# Substitutions in a nanobody against a DUF1330 protein

The target is a DUF1330 domain-containing protein from Alphaproteobacteria.

Target sequence: MPAYMVILAEINDPAAFRCYALKAAKLITEFGGEYIVRGIGESECLEGDWPDTTRLVISKWPSMATARAFWHSEAYAEIKKLRQGNATVRVRLIEGIEDL

Starting nanobody, numbered sequentially along the chain: EVQLVESGGGVVQPGGSLRLSCAASGFTLSNYRMYWYRQAAGIERELIATISRSGTTRYVDSVKGRFTISRDNSENTMYLQMNSLRAEDTGLYYCARERVSEMYTMYWGQGTLVTVSS

All structures and changes in binding described here are computed predictions, not measurements.

## Arg58→Leu

In the starting nanobody, Arg58 of CDR2 forms a salt bridge with target Glu10, hydrogen-bonds to Asn12 and rests against Thr53. The leucine mutant is a better predicted binder and becomes the current lead. Leu58 gives up both polar interactions and simply lies against target Asn12. The contacts alone do not explain the gain, though exposed polar pairs often barely repay the cost of shedding water.

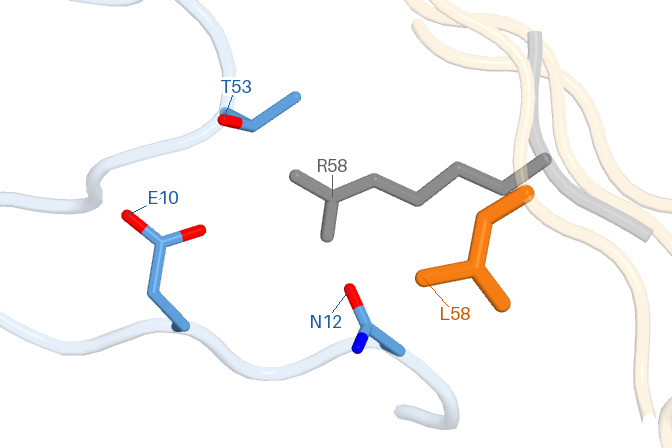
Arg58→Leu beside target Glu10, Asn12 and Thr53, with the old side chain gray, the new one orange and target residues blue. Dashes in these pictures mark polar contacts in a single prediction; the description keeps to bonds found in a majority of the models.

## Tyr35→His

The binder's Tyr35, in CDR1, sits against target Pro14. With histidine there, the nanobody is expected to be a weaker binder, so tyrosine stays. His35 still meets Pro14, but nearby binder Arg33 loses its hydrogen bonds to target Ile11 and Asn12, bonds to the Asp52 backbone instead and approaches the like-charged Arg55. Tyrosine may help organize its neighbors.

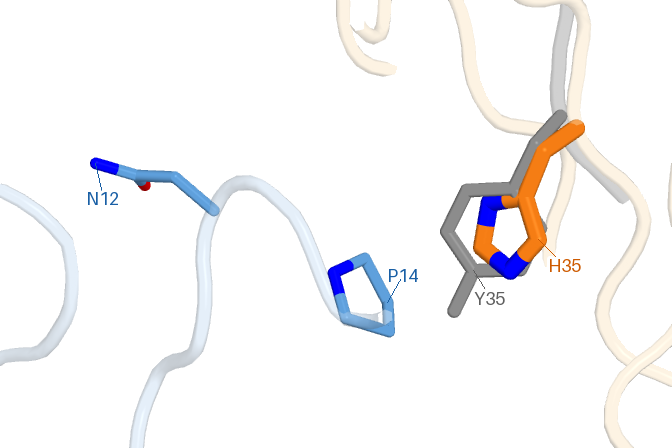
Tyr35→His, shown with target Asn12 and Pro14.

## Thr50→Asn + Arg53→Asn + Ser101→Gln

In CDR2, Thr50 only grazes target Asn12, while Arg53 hydrogen-bonds to target Ser43 and, through its own backbone, to Asp52. Ser101 of CDR3 brushes target Arg38. The combination is a poorer predicted binder and is set aside.

Asn50 and Gln101 gain hydrogen bonds to target Asn12 and Arg38, respectively, but Asn53 scarcely reaches the old partners of the arginine. Binder Arg33 and Met103 lose hydrogen bonds too. Shortening residue 53 is a plausible cause, although it is not tested alone.

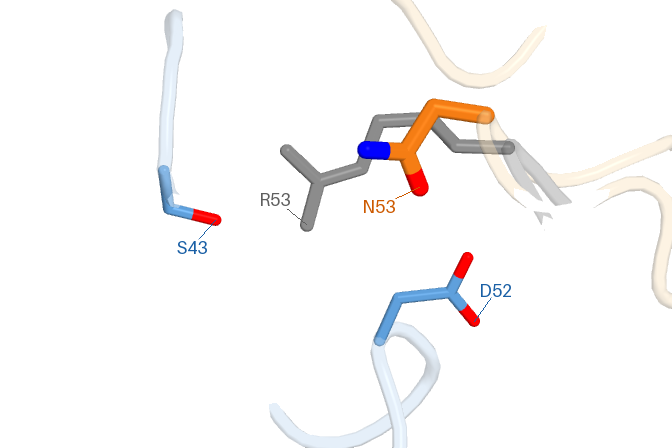
Arg53→Asn near target Ser43 and Asp52.

## Tyr35→Phe

This substitution removes only the hydroxyl from the CDR1 ring that lies on target Pro14. The mutant is expected to be a weaker binder than the current lead. Phe35 keeps the proline contact, but binder Arg33 again loses its bond to target Asn12 and nears Arg55, and binder Glu102 loses its salt bridge to target Arg18. Since neither histidine nor phenylalanine matches tyrosine, the complete phenol group seems to matter, perhaps indirectly.

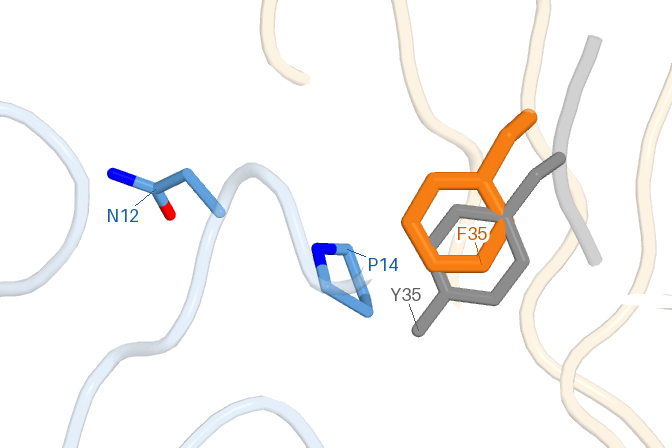
Tyr35→Phe alongside target Asn12 and Pro14.

## Asn31→Val + Ser52→Phe + Ser54→Arg

Asn31 of CDR1 has no lasting contact with the target, and the two CDR2 serines both hydrogen-bond to target Asp52. Together the substitutions give a better predicted binder, and all three pass into the current lead.

Val31 now touches target Glu42, and Phe52 covers target Asp52 and Thr53. Arg54 preserves the main-chain bond to Asp52, lies along that residue and reaches the backbone of target Trp50. Meanwhile, binder Arg33 switches from target Ile11 and Asn12 to the backbone of Thr53 and Thr54, and binder Leu58 leaves Asn12. Broader coverage of this target loop probably helps, but no single substitution can take the credit.

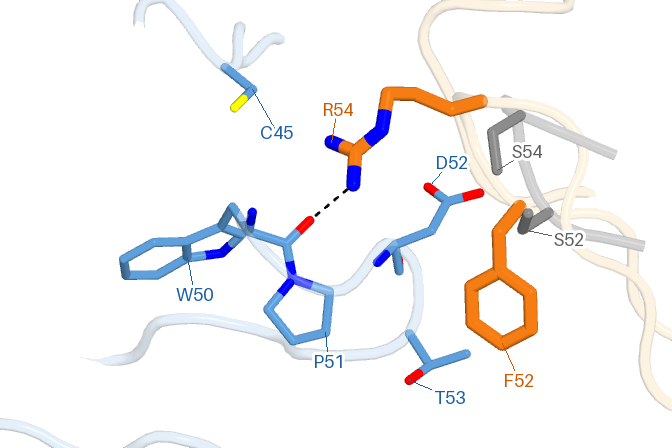
Ser54→Arg and Ser52→Phe with target Cys45, Trp50, Pro51, Asp52 and Thr53.

## Ser101→Asp

Ser101 in CDR3 makes only glancing contact with target Arg38. Predicted binding is about the same with aspartate, and the current lead keeps serine. Asp101 remains at the fringe of Arg38 and forms no salt bridge. An opposite charge nearby apparently offers little unless the geometry lets the two groups pair.

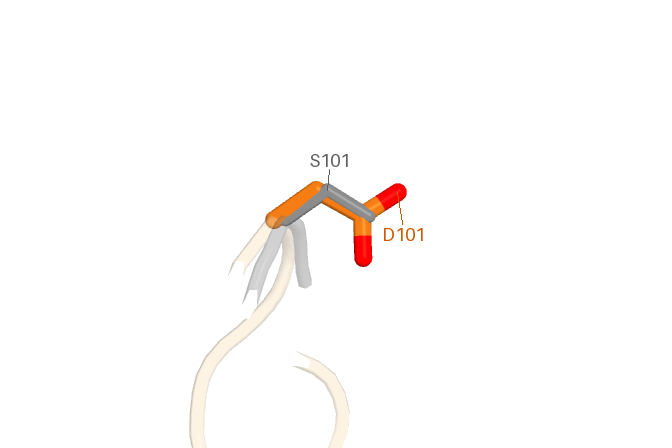
Ser101→Asp, with no target residue close enough to be drawn.

## Phe52→Trp + Arg53→Lys + Tyr104→His

In CDR2, Phe52 covers target Asp52 and Thr53, and Arg53 bonds to Asp52 and to the backbone of target Ile40 and Gly41. Tyr104 of CDR3 nestles among target Ile11, Pro14, Phe17, Arg18 and Ala21. This mutant is a poorer predicted binder and is not kept.

Trp52 retains the same partners, Lys53 bonds to target Gly41 and Ser43, and His104 loses Pro14. A smaller, more polar ring may suit that largely nonpolar patch less well, though the other substitutions could contribute.

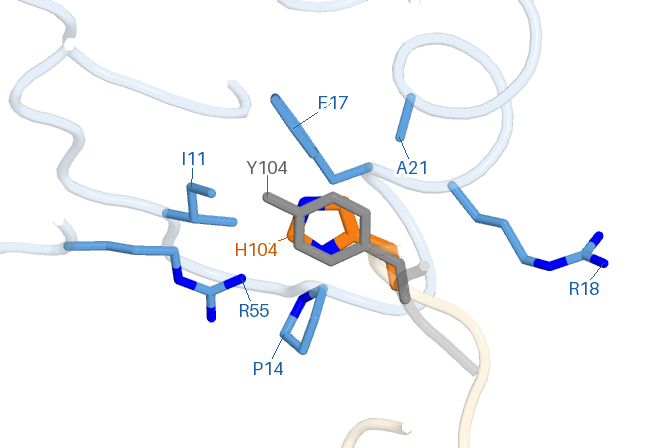
Tyr104→His among target Ile11, Pro14, Phe17, Arg18 and Ala21.

## Arg54→Phe

Arg54 of CDR2 lies along target Asp52 and hydrogen-bonds to it and to the Trp50 backbone. Phenylalanine is expected to make the nanobody a weaker binder, so arginine remains. The ring keeps the Asp52 contacts and adds one with target Cys45, but it cannot bond to Trp50. This acidic loop likely prefers a positively charged hydrogen-bond donor to extra nonpolar surface at this position.

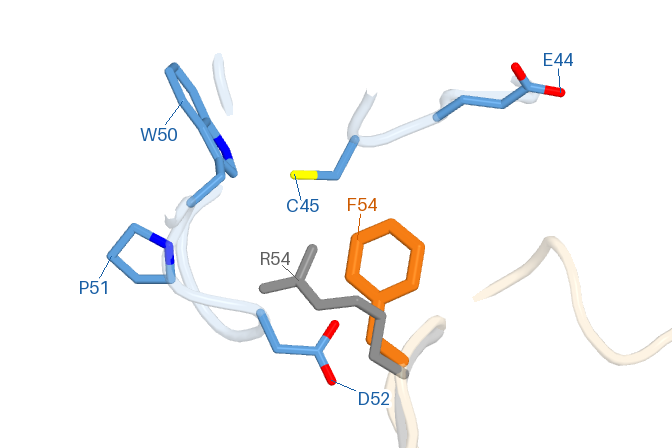
Arg54→Phe beside target Cys45, Trp50 and Asp52.

## Arg33→Met + Tyr35→Asp + Glu98→Leu

In CDR1, Arg33 bonds to the backbone of target Thr53 and Thr54, and Tyr35 rests on Pro14. Glu98 of CDR3 touches target Pro14 and Ile40 and forms a salt bridge with Arg55. The result is a far poorer predicted binder and is dropped.

No reliable bound structure emerges, so new contacts cannot be assigned. Removing backbone bonds, an aromatic contact and a charge pair at once presumably takes too much from the interface.

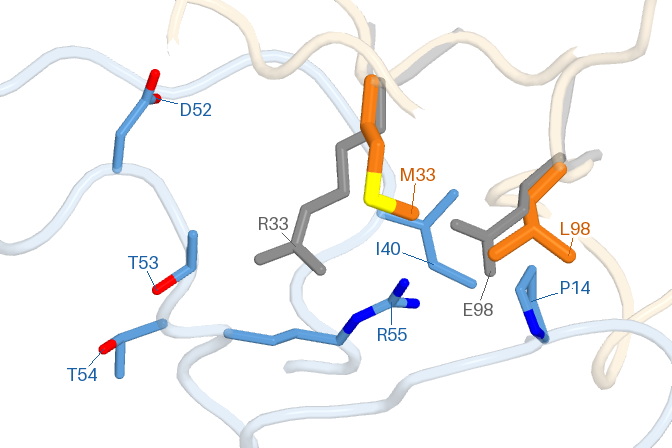
Arg33→Met and Glu98→Leu, laid onto the earlier design's pose, with target Pro14, Ile40, Thr53, Thr54 and Arg55.

## Val31→Ser + Phe52→Ser + Met103→Pro

Val31 in CDR1 touches target Glu42, and Phe52 in CDR2 covers target Asp52 and Thr53. Met103 in CDR3 meets the target's Ala21, Ala25, Tyr35 and Arg38. The mutant is a comparable predicted binder, leaving the current lead in place.

Ser31 finds no steady partner, Ser52 hydrogen-bonds to target Asp52, and Pro103 lies against target Arg38 and Ile40. Binder Arg33 returns to target Ile11 and Asn12. Gains may offset losses here, and in this combination the ring at position 52 is dispensable.

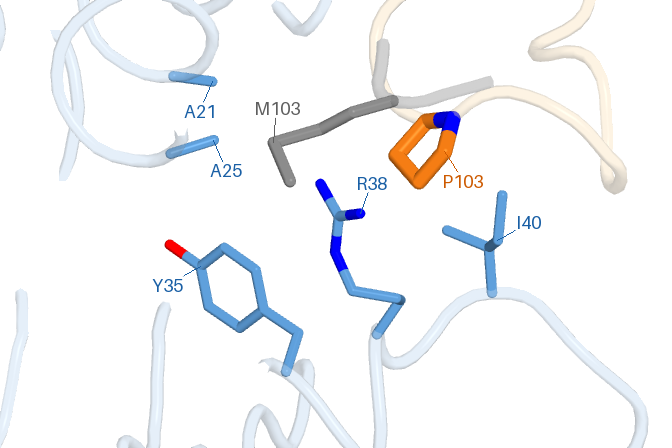
Met103→Pro with the target's Ala21, Ala25, Tyr35, Arg38 and Ile40.

## Tyr35→Phe + Arg53→Ala + Glu98→Ala

Each CDR receives a substitution. Binder Tyr35 contacts target Pro14; Arg53 bonds to target Ile40, Gly41 and Asp52; and Glu98 pairs with target Arg55 while touching Pro14 and Ile40. This mutant is expected to be a much weaker binder and is discarded.

It cannot be placed on the target with confidence. Tyr35→Phe is already unfavorable alone, and trimming two charged side chains to methyl groups probably compounds the loss.

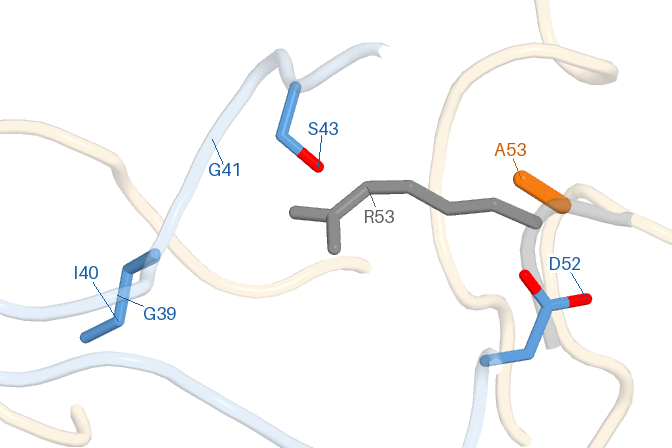
Arg53→Ala, shown with target Gly39, Ile40, Gly41, Ser43 and Asp52.

## Arg53→Lys

Here the CDR2 arginine that bonds to target Ile40, Gly41 and Asp52 changes alone. Predicted binding is essentially unchanged, and arginine is retained. Lys53 reproduces those bonds and adds one to target Ser43, suggesting that either long, positive side chain can serve the loop's backbone carbonyls. Lysine by itself is therefore unlikely to explain the loss with Phe52→Trp + Arg53→Lys + Tyr104→His.

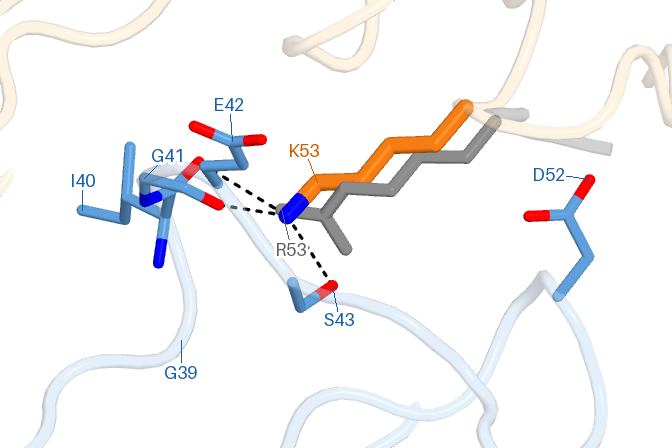
Arg53→Lys next to target Ile40, Gly41, Ser43 and Asp52.

## Phe52→Asn

The CDR2 ring covering target Asp52 and Thr53 becomes a small amide. A far poorer predicted binder results, and phenylalanine stays. Asn52 touches and hydrogen-bonds to Asp52 but leaves Thr53. Binder Val31 also loses target Glu42, and binder Arg33 loses its backbone bonds to target Thr53 and Thr54.

The ring may support this whole arrangement. Serine is tolerated in the earlier combination, but there other substitutions accompany it and Arg33 finds alternative partners.

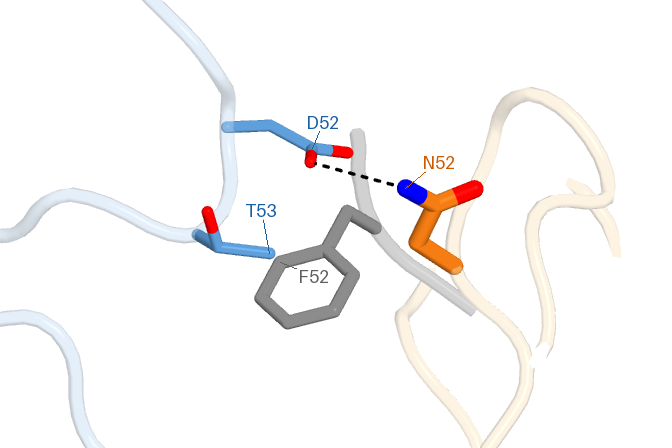
Phe52→Asn beside target Asp52 and Thr53.

## Tyr104→Arg

Tyr104 of CDR3 occupies the patch formed by target Ile11, Pro14, Phe17, Arg18 and Ala21. The arginine mutant is expected to be a weaker binder and is not carried forward. Arg104 makes no persistent contact with the target. A flexible cation is probably ill suited to a mostly nonpolar surface that already carries the positive charge of Arg18.

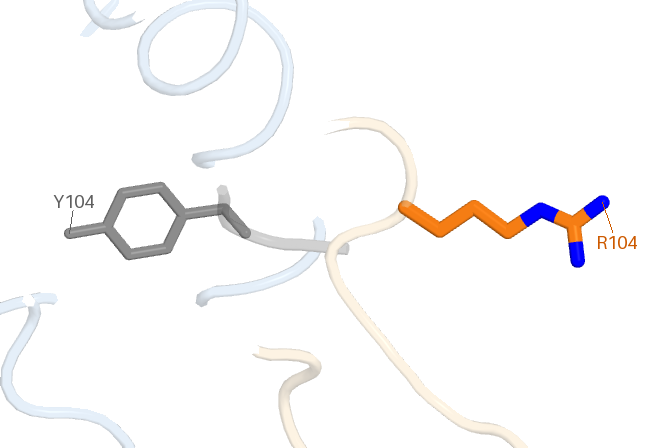
Tyr104→Arg, with the old binder laid onto the new pose and no target residue near enough to draw.

## Phe52→Lys

A flexible, positive side chain now replaces the CDR2 ring over target Asp52 and Thr53. This is a much poorer predicted binder, so the current lead stands. The nanobody shifts on the target, and Lys52 touches Thr53 without pairing with Asp52. Binder Arg53 does gain a salt bridge to that aspartate, but Val31 and Arg33 lose the same contacts as with asparagine. Added charge apparently cannot replace the support the ring provides.

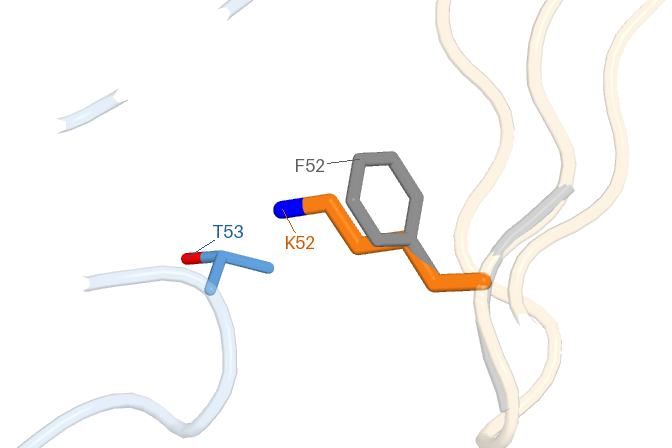
Phe52→Lys near target Thr53, with the old binder laid onto the new pose.

## Phe52→Thr + Arg54→Lys + Glu98→Asp

Phe52 and Arg54 of CDR2 together hold target Trp50, Asp52 and Thr53, while Glu98 of CDR3 contacts target Pro14, Ile40 and Arg55. The mutant is expected to be a far weaker binder and is set aside.

Its position on the target is too uncertain to describe. The charges are preserved, so the loss of the ring or of side-chain reach may be responsible. Every mutant that alters Glu98 fares this way, but none changes it alone.

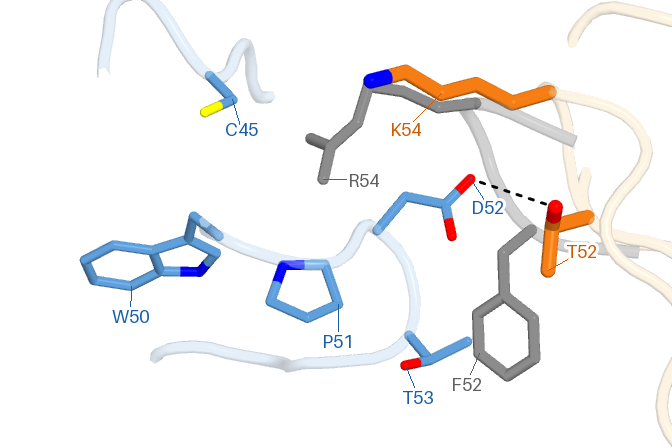
Arg54→Lys and Phe52→Thr with target Trp50, Pro51, Asp52 and Thr53.

## Leu58→Arg

In the current lead, Leu58 of CDR2 only skims target Thr53. Restoring the starting arginine gives a better predicted binder, which becomes the current lead. Arg58 lightly brushes target Ile11 and Asn12 without recovering the Glu10 salt bridge, so the contacts offer no clear explanation.

Leucine is favored before Val31, Phe52 and Arg54 arrive, and arginine afterward. The preference at this position appears to depend on its surroundings.

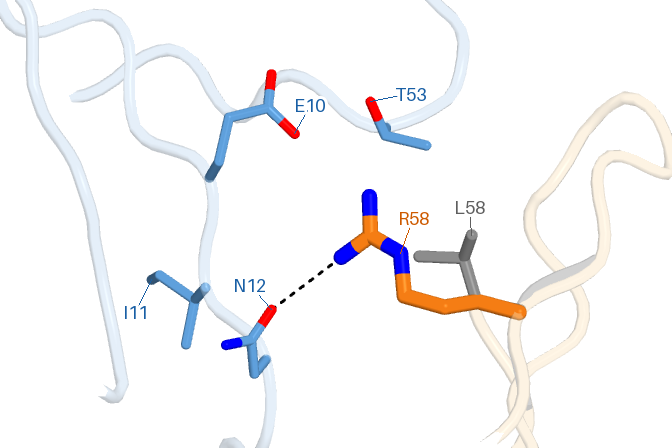
Leu58→Arg alongside target Glu10, Ile11, Asn12 and Thr53.

## Gly55→Ser

Gly55 in CDR2 hydrogen-bonds through its backbone to target Asp52. The serine mutant is expected to bind about equally well, and glycine is kept. Ser55 makes the same bond, as one might expect of a main-chain interaction when the loop has room for a small side chain.

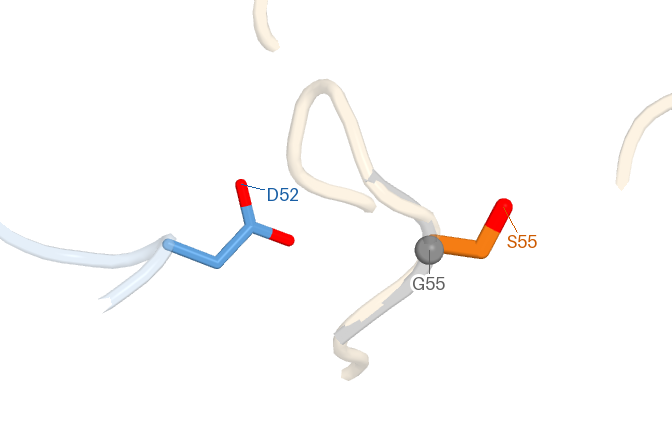
Gly55→Ser next to target Asp52.

## Phe52→Ser + Arg53→Lys + Val100→Glu

In CDR2, Phe52 covers target Asp52 and Thr53, and Arg53 bonds to target Gly39, Ile40, Gly41, Ser43 and Asp52. Val100 of CDR3 rests on target Ile40 and Gly41. The combination is a far poorer predicted binder and is not adopted.

Ser52 and Lys53 hardly reach target Asp52, Glu100 has no stable partner, and binder Val31 and Arg33 lose contacts. Because Ser52 and Lys53 are each tolerated in another setting, suspicion falls on placing a charge against nonpolar Ile40, though the substitutions may instead be harmful jointly.

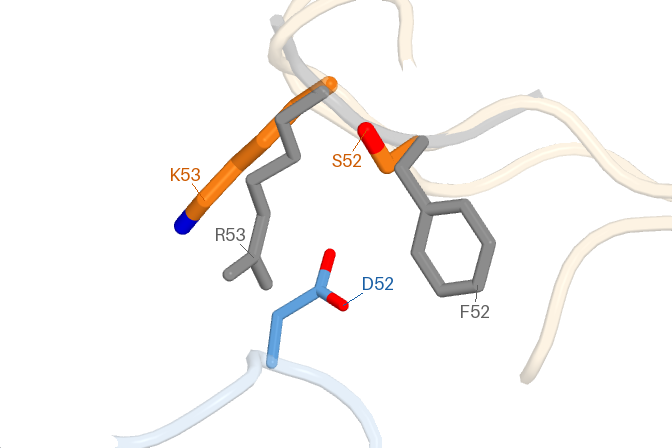
Arg53→Lys and Phe52→Ser near target Asp52, with the old binder laid onto the new pose.

## The best design and what this target favors

The best design carries Asn31→Val + Ser52→Phe + Ser54→Arg, with position 58 back at arginine. It is expected to be a much stronger binder than the starting nanobody, and its interface is modelled with confidence.

Final sequence: EVQLVESGGGVVQPGGSLRLSCAASGFTLSVYRMYWYRQAAGIERELIATIFRRGTTRYVDSVKGRFTISRDNSENTMYLQMNSLRAEDTGLYYCARERVSEMYTMYWGQGTLVTVSS

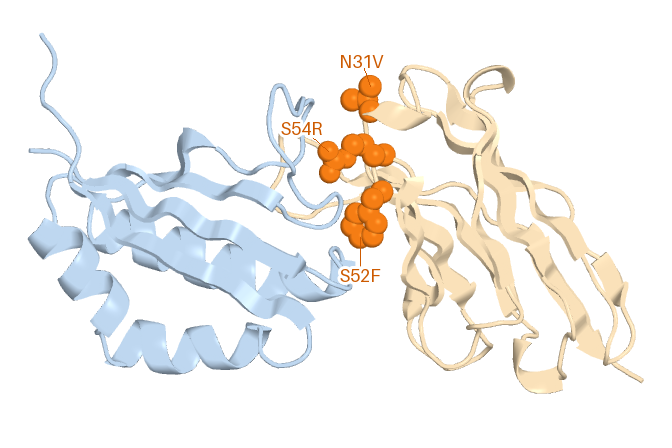
The whole final complex, with the target pale blue, the binder pale orange and the side chains that differ from the start as orange spheres.

The predictions favor a CDR2 that grips target Asp52 with backbone hydrogen bonds from binder positions 53 to 56. Around this grip, they favor phenylalanine at 52 to cover target Asp52 and Thr53, arginine or lysine at 53 to reach the backbone near target Gly41, and arginine at 54 to reach target Trp50. Binder Val31 and Arg33 extend the contact to target Glu42 and Thr54.

Elsewhere, the preferred binder has tyrosine at 35 against target Pro14 and tyrosine at 104 against the helix bearing target Arg18 and Ala21. It also keeps Glu98 paired with target Arg55 and nonpolar Val100 on target Ile40, although the evidence for these two comes only from combined substitutions. Binder positions 55 and 101 tolerate the small changes tried, and position 58 is worth retesting whenever its neighbors change.

The predictions argue against asparagine or lysine at binder position 52, phenylalanine at 54, histidine or phenylalanine at 35, and arginine at 104. They also warn against disturbing several established contacts together, or assuming that a new hydrogen bond or salt bridge will make up for lost packing.